# Mutating a nanobody against a DUF1894 protein

The target was a DUF1894 domain-containing protein from a Candidatus Woesearchaeota archaeon, possibly one domain of it.

Target sequence: MIVRRCSTKGAFEAIPEKNINLNLYKIKLKYETIADLPILVLIKYNNYEITCYKNGKLIIRKCEIKEEAEKIANKIYEDAK

Starting nanobody, numbered sequentially along the chain: EVQLAESGGGLVEPGGSLRLSCAASGRTSDIIYMGWGRQAPGKQRELVATILYTGEIIYVDSVKGRFTISRDNAKNTVYLQMNSLKPEDTAVYYCNANWRVSRRRTASSWGQGTQVTVSS

The predicted pose of the binder on its target:
Amino acid sequence: MIVRRCSTKGAFEAIPEKNINLNLYKIKLKYETIADLPILVLIKYNNYEITCYKNGKLIIRKCEIKEEAEKIANKIYEDAK
Amino acid sequence: EVQLAESGGGLVEPGGSLRLSCAASGRTSDIIYMGWGRQAPGKQRELVATILYTGEIIYVDSVKGRFTISRDNAKNTVYLQMNSLKPEDTAVYYCNANWRVSRRRTASSWGQGTQVTVSS
């Protein structure tokens, strides 16, 4: 997993190093879901807004600290298993 | 409720361009995403382009690189720029919005549709 800051302030992008098929259904079961679309879900976790793509890409918003974004990404990937 | 008014359809030759517009009214601050679907004769409606309030954009593969969705937040209006049009793009195009009714429930609104015909 590679985590980097987005051009948008307060946002990080998490990208898996290999193509994965992220289980969006399991994510929807564990998190408040703001939007549910064929290739992505937008969820709320604490004060964070997170876009979860089917290919495993995550956009973590309202997060200013890279280490926290890494923890959130790892949590979401584990919860999708 | 969210109401949608779309315009900009028409007849165009292959390779041509059209620009669709869709203005939203009503509970526009509750909109989660807006976009466009299309339905060709004898086929099911398919979403072709969507833009979320967070700025993420989704296209169906058949229109990537040819269609561009954009949004004017001040006007609650989305646009679909359709370039390099092909006969298989012929369809009724519907504006779509998904919006929050309550904490746990969302609803979809659809426009009346605008005909796009790509023909020699």

All structures and changes in binding described here came from computation, not experiment.

## Trial 1

With the starting nanobody as the reference, threonine 54 was mutated to glutamate and glutamate 56 to arginine, both in CDR2. Computed binding went down sharply, and no reliable complex emerged. Thr54 had rested against the target's Leu42 and Arg61, while Glu56 had hydrogen-bonded to its Thr51 and formed a salt bridge with Arg61. Arginine at 56 would put like charges together, although the mutations' effects could not be separated.

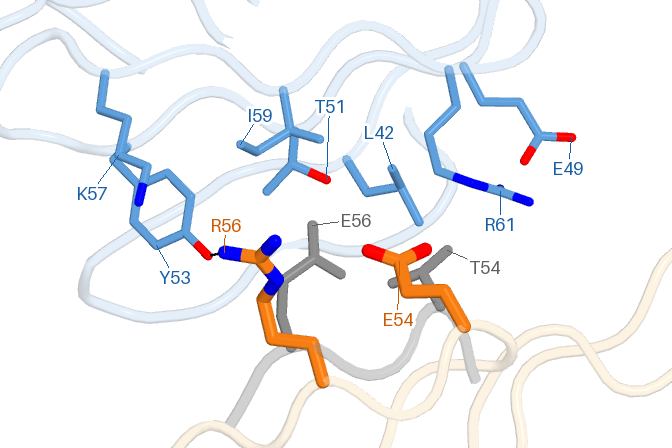
Thr54 to Glu and Glu56 to Arg near target Leu42, Thr51 and Arg61, with old side chains gray, new ones orange and target residues blue. Dashes in these pictures mark polar contacts in a single prediction; the text follows the consensus of the predictions, so the two can differ.

## Trial 2

Changing only threonine 54 to arginine was expected to reduce affinity greatly. The model could no longer place the nanobody with confidence. A long, charged side chain probably fitted poorly where the compact threonine had met the target's Leu42 and Arg61.

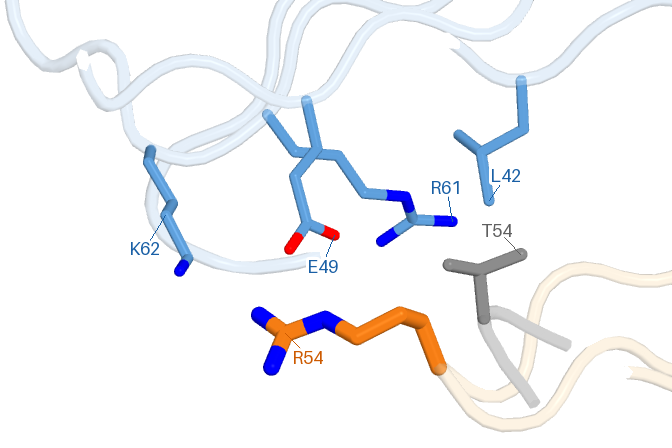
Thr54 to Arg, with target Leu42, Glu49, Arg61 and Lys62.

## Trial 3

Mutating glutamate 56 to serine gave what was expected to be a weaker binder. Serine only grazed the target's Thr51 and Tyr53, losing the hydrogen bond to Thr51 and the salt bridge to Arg61. The nanobody's own Tyr53 gained packing against target Glu49, but this apparently did not make up for the missing carboxylate.

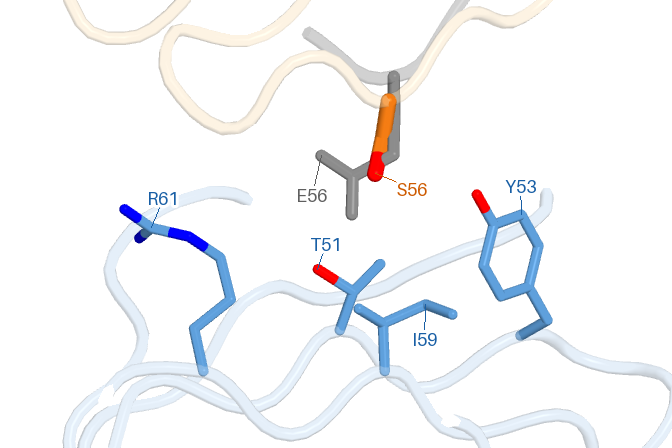
Glu56 to Ser, with target Thr51, Tyr53, Ile59 and Arg61.

## Trial 4

Tyrosine 33 in CDR1 was changed to arginine, and glutamate 56 to aspartate. The pair was expected to reduce affinity severely and left the binding mode uncertain. Arginine put a charge where an aromatic ring had lain against the target's hydrophobic Leu37, while aspartate kept the charge at 56 on a shorter side chain. This trial alone could not apportion the loss.

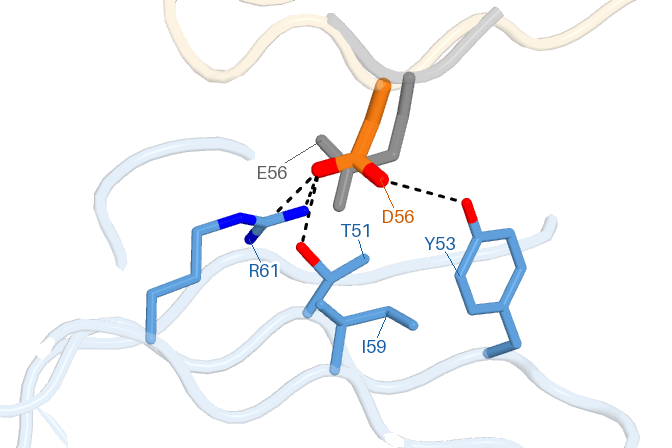
Glu56 to Asp, with target Thr51, Tyr53, Ile59 and Arg61.

## Trial 5

When tyrosine 33 was mutated to leucine, computed binding went down. Leucine still touched the target's Leu37, but the nanobody's Leu52 and Ile58 both lost contact with that residue. The larger ring may have helped hold these side chains together around Leu37, a role that hydrophobicity alone did not fill.

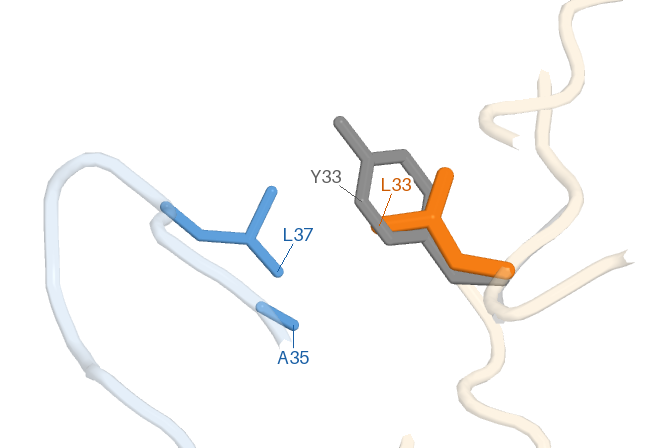
Tyr33 to Leu, with target Ala35 and Leu37.

## Trial 6

Isoleucine 32 in CDR1 and isoleucine 58 in CDR2 were each changed to tyrosine. The result was expected to be a much weaker binder. Tyr32 kept contact with the target's Ile34 but lost Ala35. Ile58 had nestled against target Leu37, Ile39 and Leu40, whereas Tyr58 met only Pro38. One or both rings may have been too bulky to sit where the isoleucines had.

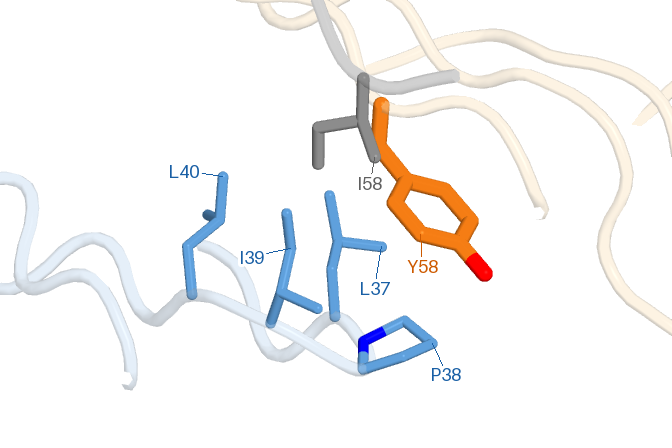
Ile58 to Tyr, with target Leu37, Pro38, Ile39 and Leu40.

## Trial 7

This trial combined leucine 52 to threonine with tyrosine 53 to asparagine in CDR2. Computed binding fell steeply, with no dependable docking arrangement. The nanobody's Leu52 had covered target Leu37 and Leu42, and its Tyr53 had lain against Ile34 and Leu42 while hydrogen-bonding to Glu49. Smaller, more polar residues presumably left this hydrophobic face of the target's strands poorly covered.

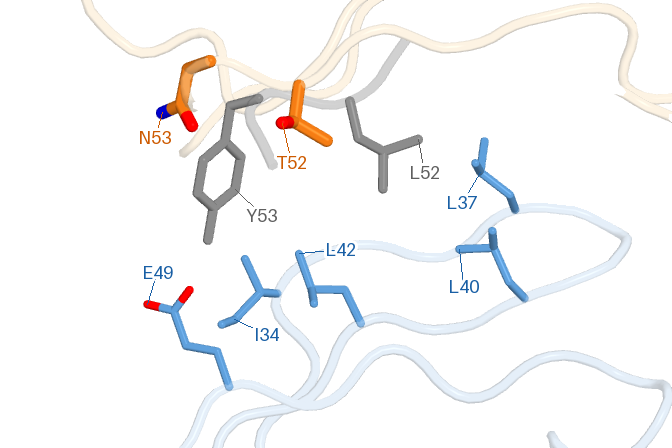
Leu52 to Thr and Tyr53 to Asn, with target Ile34, Leu37, Leu40, Leu42 and Glu49.

## Trial 8

Tyrosine 33 to methionine, together with tyrosine 53 to arginine, was expected to reduce affinity substantially. No convincing complex was found. In principle, methionine could cover the target's Leu37 and arginine could pair with its Glu49. Both are flexible, however, and may have been poor substitutes for rigid rings lying on a hydrophobic surface.

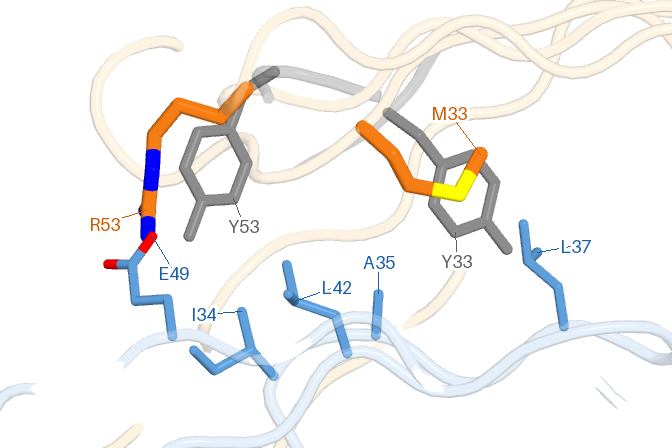
Tyr33 to Met and Tyr53 to Arg, with target Ile34, Ala35, Leu37, Leu42 and Glu49.

## Trial 9

Isoleucine 58 was mutated to valine, and arginine 105 in CDR3 to glutamate. Computed binding was essentially unchanged, so the reference stayed. Valine, one carbon smaller, no longer reached the target's Leu37 but kept Ile39 and Leu40, suggesting that a branched aliphatic residue sufficed here. Position 105 had no lasting contact with the target with either charge.

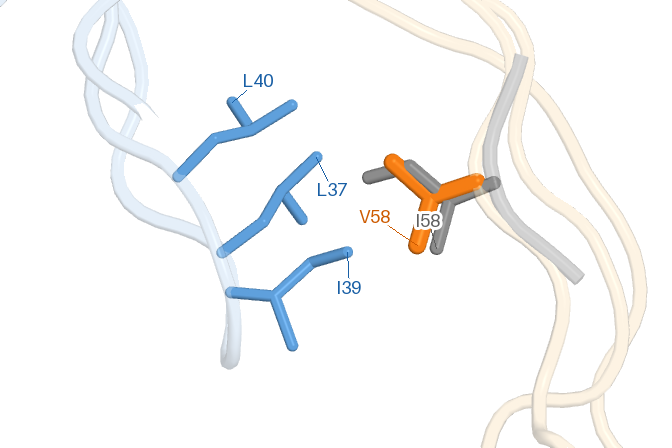
Ile58 to Val, with target Leu37, Ile39 and Leu40.

## Trial 10

With leucine 52 changed to asparagine and glutamate 56 to aspartate, the nanobody was expected to be a far weaker binder. Its position on the target became uncertain. A polar amide would be a poor partner for target Leu37 and Leu42, which Leu52 had covered. Aspartate also shortened the acid facing Arg61, and again its effect was not isolated.

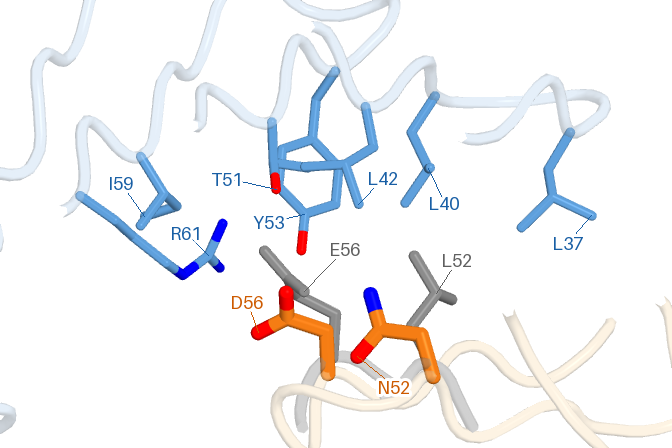
Leu52 to Asn and Glu56 to Asp, laid onto the earlier design's pose, with target Leu37, Leu42, Thr51 and Arg61.

## Trial 11

The single mutation of leucine 52 to tryptophan was expected to reduce affinity. The large ring retained the target's Leu37 and Leu42 and spread onto Ala35, Asp36 and Leu40, but its neighbours' contacts shifted. The nanobody's Glu56 left target Thr51 and hydrogen-bonded to target Tyr53 instead, and Ile58 lost Leu37. The nanobody's Tyr53 gained packing on target Glu49. The extra coverage seemed to cost more in disturbed fit than it returned.

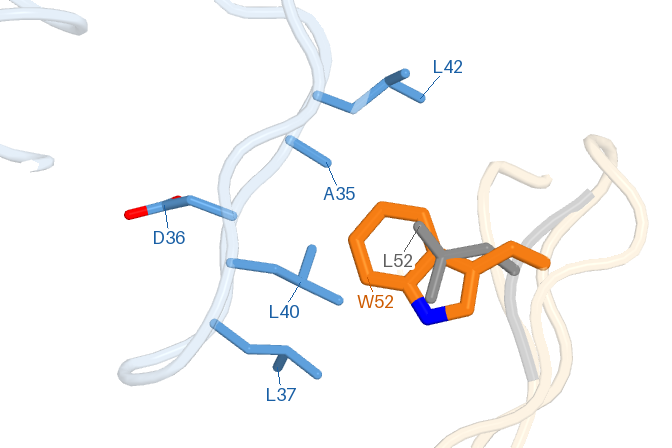
Leu52 to Trp, with target Ala35, Asp36, Leu37, Leu40 and Leu42.

## Trial 12

Isoleucine 32 was changed to threonine and threonine 54 to glutamate. Computed binding went down a long way, and the complex could not be modelled reliably. Threonine offered less hydrophobic surface to the target's Ile34 and Ala35. Glutamate at 54 might have paired with target Arg61, but it also brought a charge beside Leu42 and near the acidic Glu49. Either mutation could have contributed.

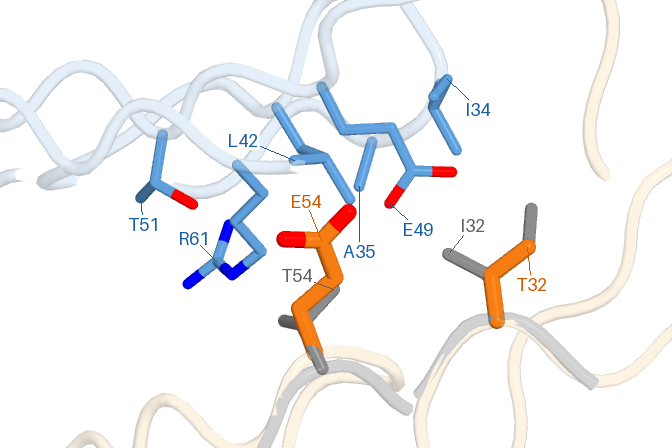
Ile32 to Thr and Thr54 to Glu, laid onto the earlier design's pose, with target Ile34, Ala35, Leu42, Glu49 and Arg61.

## Trial 13

In CDR3, threonine 106 was mutated to lysine and serine 108 to threonine. Computed binding went up, and this design became the reference, carrying both mutations forward. Neither original residue had held a steady contact with the target, and Thr108 made none either. Lys106, however, hydrogen-bonded to the backbone of target Thr33 and Ile34, where a loop meets a strand. Lysine's long side chain and terminal amine suit it to reaching backbone carbonyls. This was the likelier source of the gain, though neither mutation was tried alone.

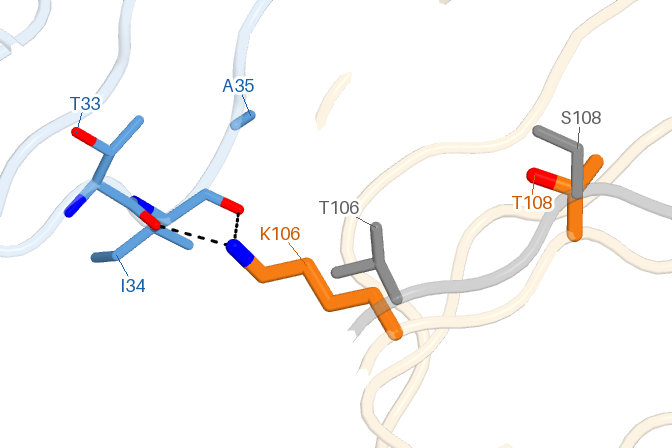
Thr106 to Lys and Ser108 to Thr, with target Thr33, Ile34 and Ala35.

## Trial 14

Tyrosine 53 to phenylalanine was paired with arginine 100 to isoleucine in CDR3. Against the new reference, the pair was expected to reduce affinity markedly. Phenylalanine stayed on the target's Leu42 but lacked the hydroxyl that had hydrogen-bonded to Glu49. Arg100 had only brushed target Ile34, and Ile100 made no persistent contact. The lost hydrogen bond offered a plausible explanation, but a role for Arg100 could not be excluded.

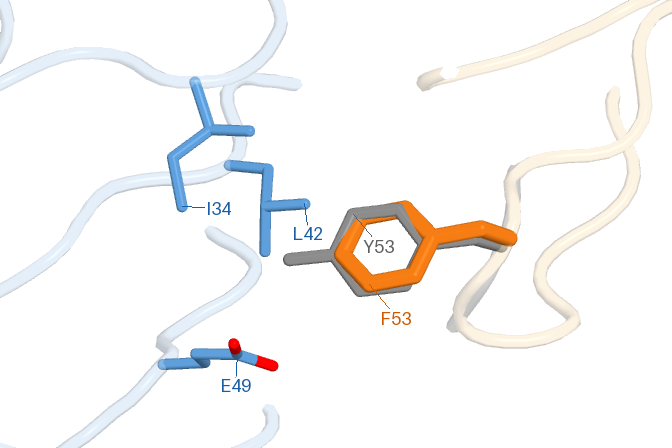
Tyr53 to Phe, with target Ile34, Leu42 and Glu49.

## Trial 15

Mutating tyrosine 53 to leucine and arginine 100 to asparagine produced what was expected to be a much weaker binder. Neither new residue stayed in contact with the target, so position 53 lost both its packing on Leu42 and its hydrogen bond to Glu49. The nanobody's Lys106 also lost its bond to the backbone of target Ile34, suggesting that the disturbance spread beyond the mutated sites.

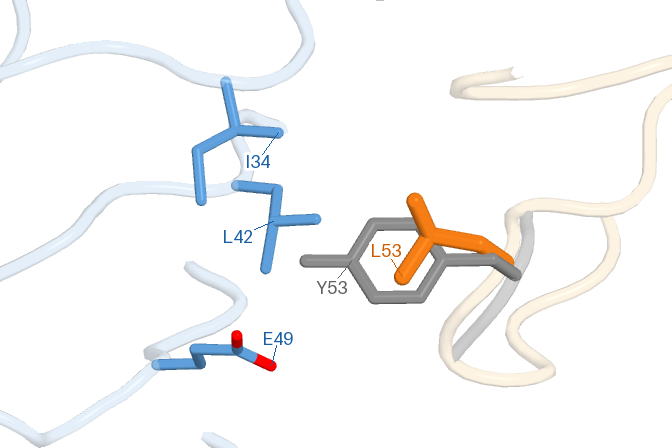
Tyr53 to Leu, with target Ile34, Leu42 and Glu49.

## Trial 16

Threonine 54 to aspartate, made alone, sent computed binding sharply down. The model found no trustworthy placement. Aspartate is close to threonine in size and opposite in charge to the target's Arg61, yet it fared as poorly as arginine had. This suggested that the site beside target Leu42 disfavored charge of either sign and suited threonine's small, partly nonpolar side chain.

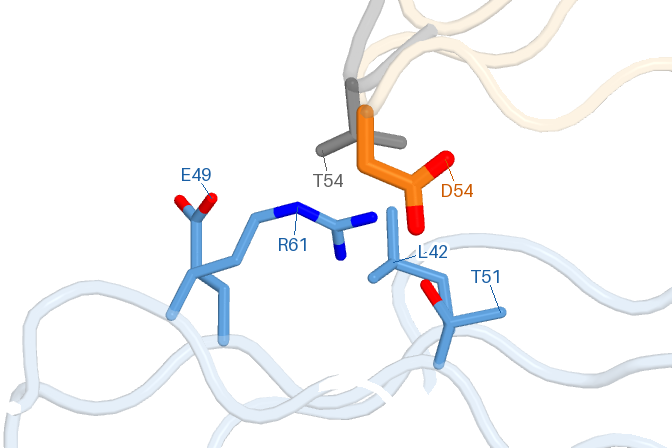
Thr54 to Asp, laid onto the earlier design's pose, with target Leu42, Glu49, Thr51 and Arg61.

## Trial 17

On its own, glutamate 56 to aspartate was expected to enhance affinity, and the design became the reference. Aspartate kept the salt bridge with the target's Arg61, along with the hydrogen bond and packing at Thr51. Where glutamate had simply leaned against target Tyr53, aspartate hydrogen-bonded to it. The shorter side chain probably positioned its carboxylate better among these partners. In hindsight, the losses in trials 4 and 10 more likely came from Arg33 and Asn52, although those designs also lacked the CDR3 mutations.

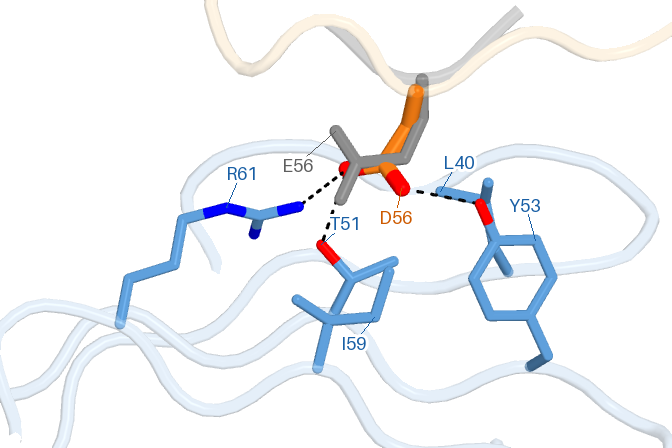
Glu56 to Asp, with target Leu40, Thr51, Tyr53, Ile59 and Arg61.

## The final design

The best design came from trial 17 and carried glutamate 56 to aspartate, threonine 106 to lysine and serine 108 to threonine. It was expected to be a much stronger binder than the starting nanobody, and its interface was predicted with confidence.

Final sequence: EVQLAESGGGLVEPGGSLRLSCAASGRTSDIIYMGWGRQAPGKQRELVATILYTGDIIYVDSVKGRFTISRDNAKNTVYLQMNSLKPEDTAVYYCNANWRVSRRRKATSWGQGTQVTVSS

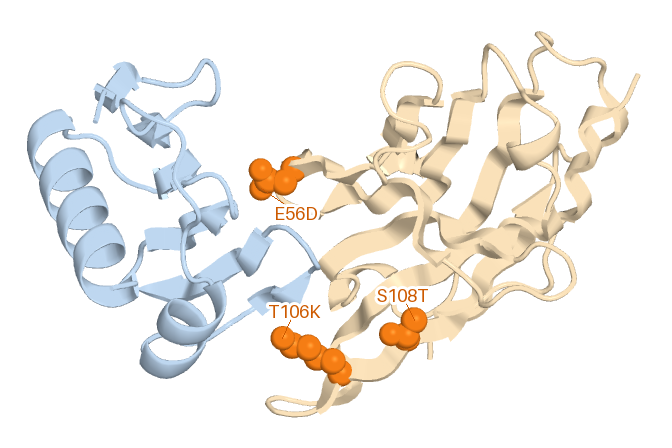
The whole final complex, with the target pale blue, the nanobody pale orange and side chains that differ from the start as orange spheres.

## What this target wants from a binder

The predictions favored closely fitted hydrophobic side chains over the target's strands, supplied mostly by CDR2. On the nanobody, these were Tyr33 against target Ala35 and Leu37, Leu52 against Leu37 and Leu42, and Ile58 against Leu37, Ile39 and Leu40. Valine appeared acceptable at 58. Position 54 favored a small, uncharged threonine beside target Leu42 and Arg61.

Around that core, the predictions favored precisely placed polar groups. Tyrosine at nanobody position 53 offered a ring for target Leu42 and a hydroxyl for Glu49. Position 56 favored an acid, preferably aspartate, facing target Thr51, Tyr53 and Arg61. Lysine at 106, introduced alongside Thr108, reached the backbone of target Thr33 and Ile34.

The clearest things to avoid were a charge at 54, loss of the acid at 56, leucine at 33 and tryptophan at 52. Paired mutations argued less directly against polar residues at 52, tyrosine at 58 and replacing Ile32, Tyr53 or Arg100. Neither a larger contact area nor a nearby opposite charge was enough to raise predicted affinity.